Biochemist: Which surface of this Vibrio acetyltransferase does the nanobody cover?

The target is: MLSTQNLLLKPVSDSDLDIYLEILGSDTLTKYLPKGAAYSEEEITRYASNRVAHWQHGYGSYIIYEKNNSSKKLGYVGVEQCAEPAFSDVRYAIVPGYQGKGYVFEAAHAVIEHTFQTTQLEKIYGVALKQNLASLAIIKKLGMTTDTNTALYGDVADLETYSIERG

The starting nanobody is: EVQLVESGGGLVQPGGSLRLSCVGSGRFSRKGIYGWYRQAPGQEPEFLARIDRKDKTKYADSVKGRFTISRDLAKSTVYLQMDYLKPEDTAVYYCNAFDKEIFDHAWGQGTQVTVSS

Here is the predicted structure of the unmutated complex.
């Protein structure tokens, strides 16, 4: 569990399917993902299960809570292996009622720093579709810079790739 | 919506060989990233091999030199050639592929390999 100025970040577990259903089941929140639409329940169940399993590698995804309301799940943030496991990227999402508070940046910054401290990763990537301006703004605020390593996800159109090196 | 089908499993004697096949359909790219894993009862899944878009391969130490991943683009099929099989290779073998639409992996249903005399 990680603690930040405003947040508690708890490693994802089997009990967290509900927040993944809420976020990935939303057309609005998935609009700027490659599918461009809500995921099916089967897809979301698989997605959540894969996040829990990734912790076998010693790093992964967290559920975001406010410190003063630790019973409400706000979203998720994590660093996980890409399709090519030599690379890892940061992923995040937060429910609409808590967007615009700086929480995604606060959570992502903390997870990236902790992941560098507890692993041997030299570099963490950030990727987003070019029309996902909110995510690109967070990536740039995290200090990530353009990276031309297209091997991460290969053939996804309009995907912009950034990275940050261990400090 | 995403379909991966493994085949080629069966019973084989120690020291024998098997060739597993994984056929992808739907939205999977023939030149996409594919991998092979196995899981024995009561154990965590084990990575075995991966082939990337440029046909670069990677193997787990436990199978390096005995297993070979390859693909046939014309048949949309990824193969795992398994040589010098041992009883500890007994498991259900799964292929997976990266599903770029959901930015995550998808799995086949698996094929049983049993190495026994």

Structural biologist: A patch of helices, loops and strands, mixing charged and hydrophobic side chains, reached mainly by CDR3 and CDR2. The structures, and every effect on binding, come from a model's predictions rather than measurements. Numbering runs sequentially along each chain, not by an antibody scheme.

Biochemist: Take Arg50 to Ile with Arg53 to Pro, in CDR2. Arg50 rests on target Pro85, and Arg53 forms a salt bridge with target Asp155.

Structural biologist: This mutant is a far better predicted binder and becomes the current lead. Ile50 packs against target Glu84, Pro53 only grazes Asp155, and the binder's Ile33, Gln39 and Pro45 gain contacts. Shorter side chains may let it settle closer, though either mutation could be responsible.

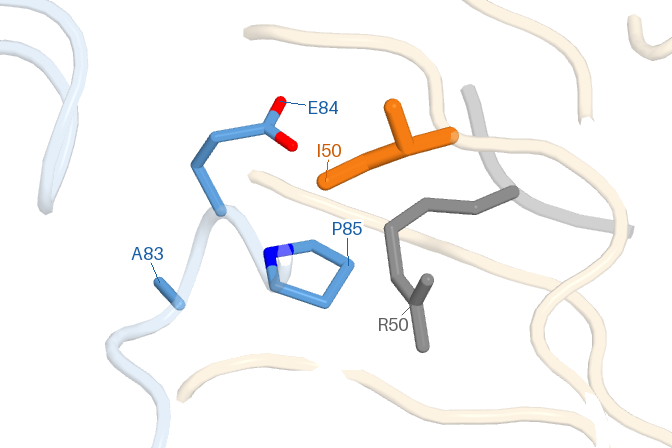
Arg50 to Ile beside target Ala83, Glu84 and Pro85, with the old side chain gray, the new one orange and target residues blue. In every panel, a dashed line is a polar contact in that particular model; the text follows the consensus of the predictions, so the two can differ.

Biochemist: What about Phe103 to Asp, in CDR3? The ring lies against target Pro34, Arg91, Tyr153, Val156 and Leu159.

Structural biologist: Predicted affinity is much lower, and the model finds no convincing arrangement for the complex. Burying a carboxylate in this largely hydrophobic pocket is probably costly, even near Arg91.

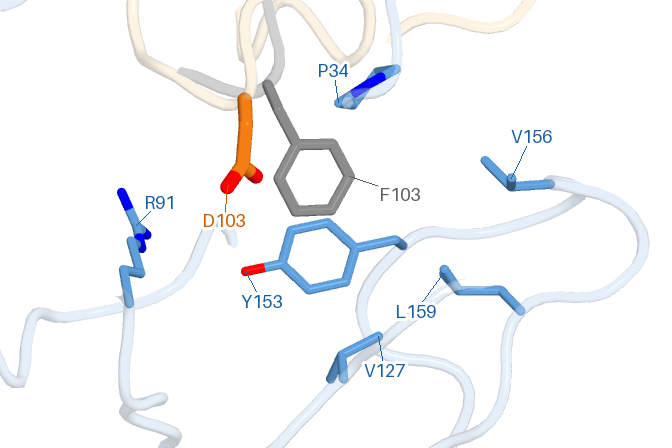
Phe103 to Asp among target Pro34, Arg91, Val127, Tyr153, Val156 and Leu159.

Biochemist: And Phe103 to Asp plus His105 to Asn? Besides that pocket, this involves His105, which touches target Ala83 and hydrogen-bonds through its backbone to target Asn50.

Structural biologist: The pair is far less likely to bind, by the model, and cannot be placed reliably. Asp103 does that alone, so we learn little about Asn105.

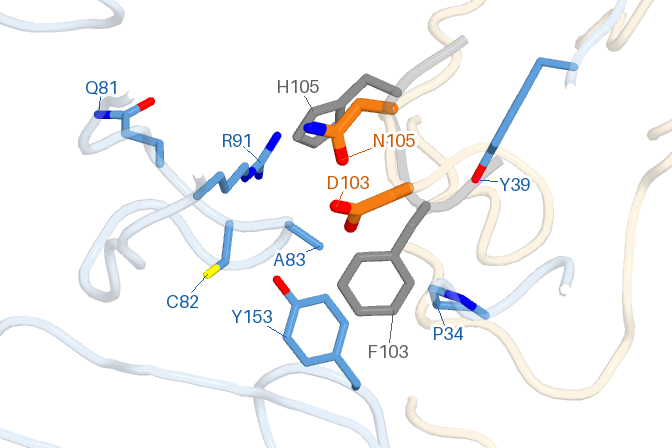
Phe103 to Asp and His105 to Asn, with target Pro34, Cys82, Ala83, Arg91 and Tyr153.

Biochemist: Ile102 to Arg? This CDR3 residue packs against target Tyr39 and Glu43, and its backbone hydrogen-bonds to Tyr39.

Structural biologist: That is predicted to destabilize the complex severely, leaving no trustworthy pose. Glu43 might offer a salt bridge, but the site seems to prefer a compact hydrophobic group.

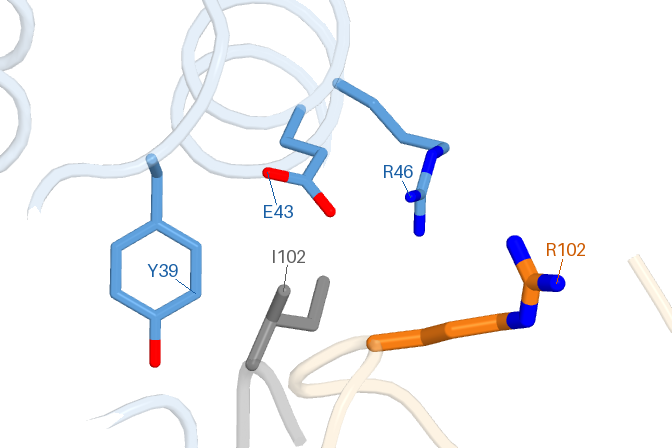
Ile102 to Arg near target Tyr39, Glu43 and Arg46.

Biochemist: Lys58 in CDR2 forms a salt bridge with target Glu84. What does Lys58 to Arg do?

Structural biologist: Predicted affinity is higher, so Arg58 joins the current lead. The salt bridge remains, and the longer side chain, with its flat guanidinium group, may meet the carboxylate at a better angle.

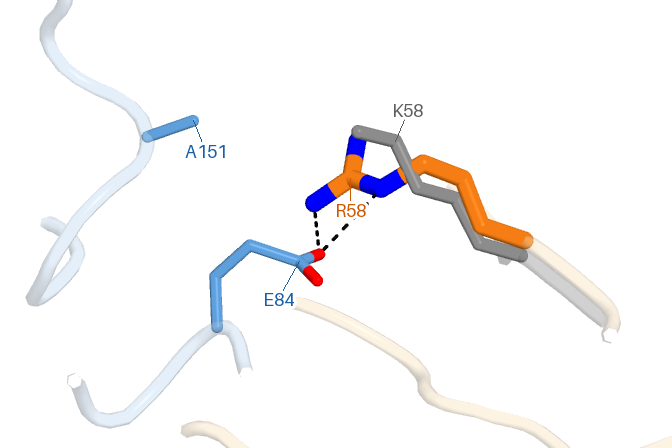
Lys58 to Arg beside target Glu84 and Ala151.

Biochemist: How about Phe98 to Val, where the CDR3 ring sits against target Ala83 and Tyr153?

Structural biologist: It is a much poorer predicted binder. Val98 reaches Tyr153 but not Ala83, and the binder's Ile33 loses Ala83 too. Despite new contacts elsewhere, valine probably leaves the ring's space underfilled.

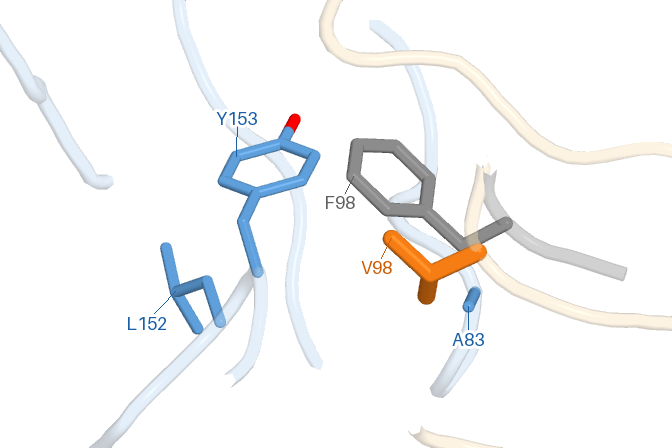
Phe98 to Val with target Ala83, Leu152 and Tyr153.

Biochemist: Suppose we take Arg58 to Gln, at the salt bridge with target Glu84.

Structural biologist: By the model, that mutant is less likely to bind. Gln58 merely brushes target Glu84 and Ala86. Since both lysine and arginine form the bridge, positive charge appears useful here.

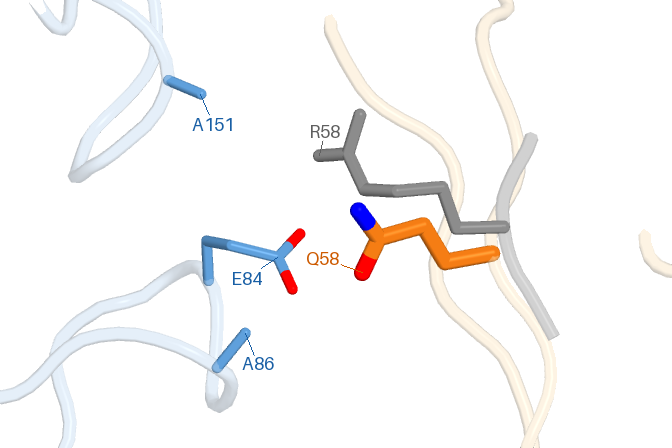
Arg58 to Gln near target Glu84, Ala86 and Ala151.

Biochemist: And His105 to Asn alone? In the current lead, this CDR3 histidine touches target Ala83 and hydrogen-bonds to the backbone of target Cys82, while its own backbone bonds to target Asn50.

Structural biologist: The mutation is predicted to stabilize the complex and is carried forward. Asn105 keeps only the bond to Asn50, while the binder's Lys100 trades a backbone hydrogen bond to target Asp155 for a salt bridge, and Pro53 packs against Asp155. A smaller residue may let the loop reseat, though the contacts give no clear explanation.

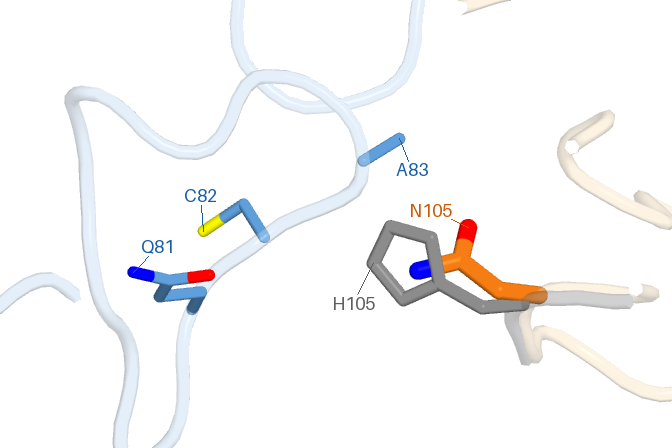
His105 to Asn beside target Gln81, Cys82 and Ala83.

Biochemist: What of Arg58 to Gly with Asp104 to Gln? Arg58 pairs with target Glu84. Asp104, in CDR3, touches target Tyr47, hydrogen-bonds to Asn50 and pairs with Arg51.

Structural biologist: Predicted affinity is far lower, with no dependable placement. Removing the charges behind both salt bridges is a plausible cause, but their shares cannot be separated.

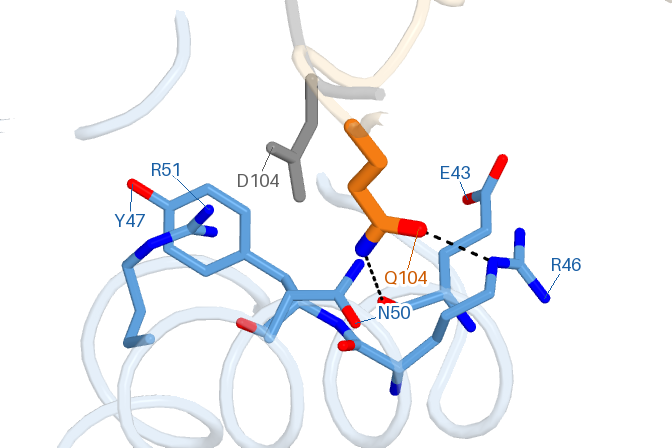
Asp104 to Gln with target Glu43, Arg46, Tyr47, Asn50 and Arg51.

Biochemist: Then Phe98 to Met with Asp104 to Thr? The old residues contact target Ala83 and Tyr153, and target Tyr47, Asn50 and Arg51, respectively.

Structural biologist: Together they make a far poorer predicted binder, whose position is uncertain. Methionine lacks the flat ring and threonine the negative charge, so either could be to blame.

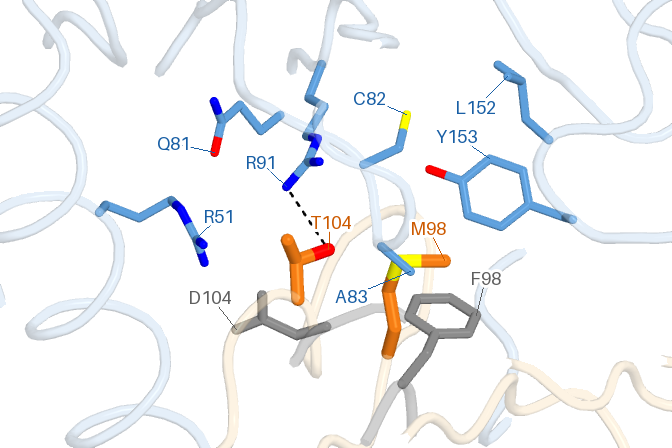
Phe98 to Met and Asp104 to Thr, with target Arg51, Ala83, Arg91 and Tyr153.

Biochemist: How does Phe98 to Ile fare against the same target Ala83 and Tyr153?

Structural biologist: It is much less likely to bind, by the model. Ile98 touches both, yet the binder's Ile33 loses target Ala83, and Pro53 loses target Gly154 and Asp155. The ring's shape may support the surrounding packing in a way that branched side chains cannot.

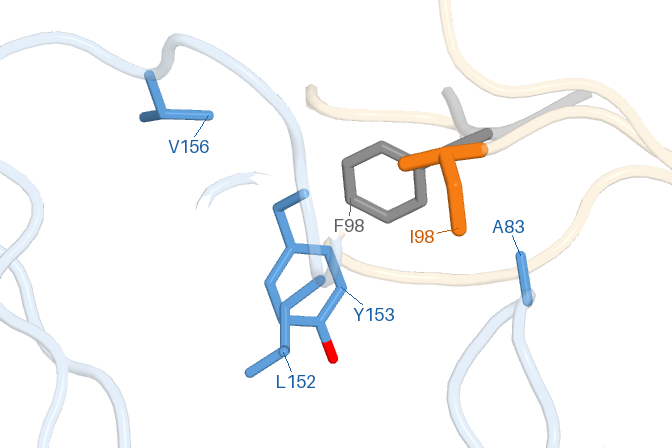
Phe98 to Ile among target Ala83, Leu152, Tyr153 and Val156.

Biochemist: Ile50 packs against target Glu84. What happens with Ile50 to Arg, restoring the starting residue?

Structural biologist: The reversal is predicted to destabilize the complex greatly. Arg50 gains a salt bridge with Glu84, but the binder shifts, and its Ile33 comes away from target Ala83, Tyr153 and Gly154. Isoleucine therefore matters in this background, probably by allowing a closer fit.

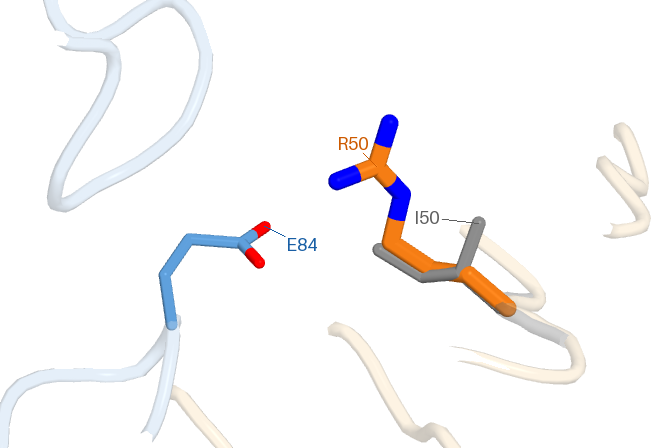
Ile50 to Arg beside target Glu84, with the old binder laid onto the new pose.

Biochemist: Phe98 to Tyr adds a hydroxyl to the ring touching target Ala83 and Tyr153. What follows?

Structural biologist: Predicted affinity is sharply lower, and no credible pose emerges. The hydroxyl may lack room or a hydrogen-bonding partner. Alongside valine and isoleucine, this suggests a site closely matched to phenylalanine.

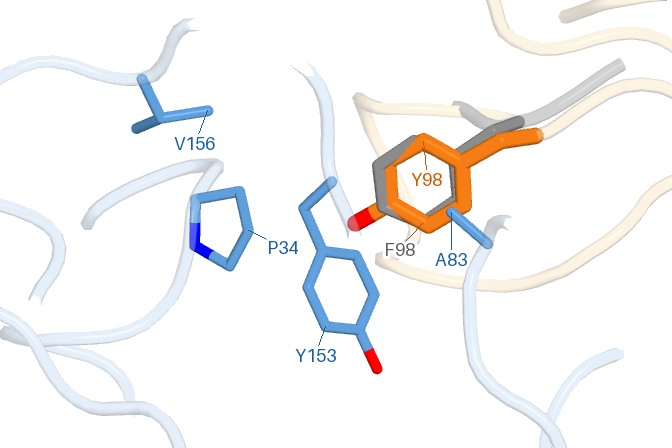
Phe98 to Tyr with target Pro34, Ala83, Tyr153 and Val156.

Biochemist: Consider Arg58 to Gly with Ile102 to Pro. Arg58 pairs with target Glu84, while Ile102 contacts target Tyr39 and Glu43.

Structural biologist: This mutant is a much poorer predicted binder, and the model cannot settle where it sits. Glycine cannot form the salt bridge, while proline removes the backbone NH and restricts the loop. Either or both may be responsible.

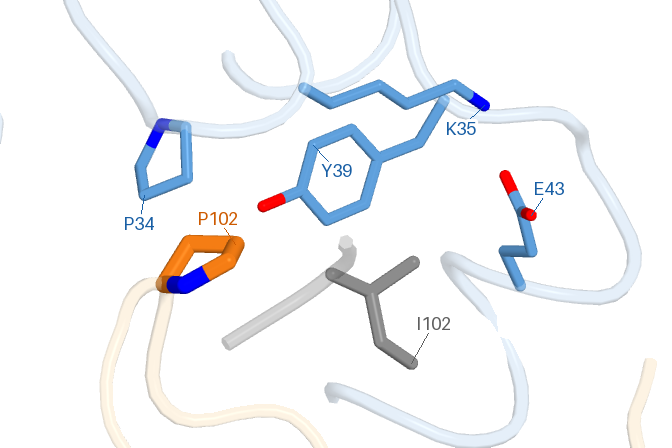
Ile102 to Pro near target Pro34, Lys35, Tyr39 and Glu43, with the mutant laid onto the earlier design's pose.

Biochemist: And Ile102 to Phe, at that contact with target Tyr39 and Glu43?

Structural biologist: The model makes it far less likely to bind. Phe102 packs against both and reaches target Tyr47, but the backbone hydrogen bond to Tyr39 disappears, as do the binder's Pro53 contacts with target Gly154 and Asp155. Like arginine, it may be too large.

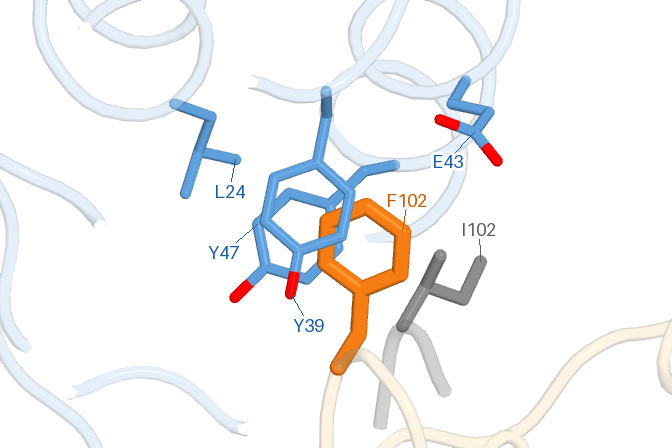
Ile102 to Phe among target Leu24, Tyr39, Glu43 and Tyr47.

Biochemist: Which design comes out on top?

Structural biologist: The one carrying Arg50 to Ile, Arg53 to Pro, Lys58 to Arg and His105 to Asn. It is a far better predicted binder than the start, with a confidently modelled interface.

Its sequence is: EVQLVESGGGLVQPGGSLRLSCVGSGRFSRKGIYGWYRQAPGQEPEFLAIIDPKDKTRYADSVKGRFTISRDLAKSTVYLQMDYLKPEDTAVYYCNAFDKEIFDNAWGQGTQVTVSS

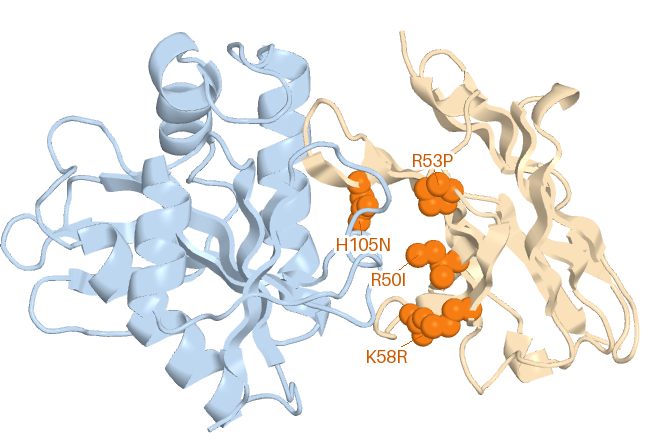
The final complex, with the target pale blue, the binder pale orange and side chains differing from the start as orange spheres.

Biochemist: So what does this target want from a binder?

Structural biologist: The predictions favor a closely fitted hydrophobic CDR3: Phe103 in the pocket around target Pro34, Tyr153 and Leu159, Phe98 against target Ala83 and Tyr153, and compact Ile102 against target Tyr39. Near target Glu84, they favor isoleucine at binder position 50 and a positive charge, preferably arginine, at 58. Asparagine is preferred to histidine at 105. The binder's Asp104 pairs with target Arg51, and Pro53 packs against target Gly154 and Asp155, although neither is changed alone.

They argue against aspartate at 103, bulkier residues at 102, even conservative replacements at 98, and gaining a salt bridge at 50 at the expense of the surrounding packing.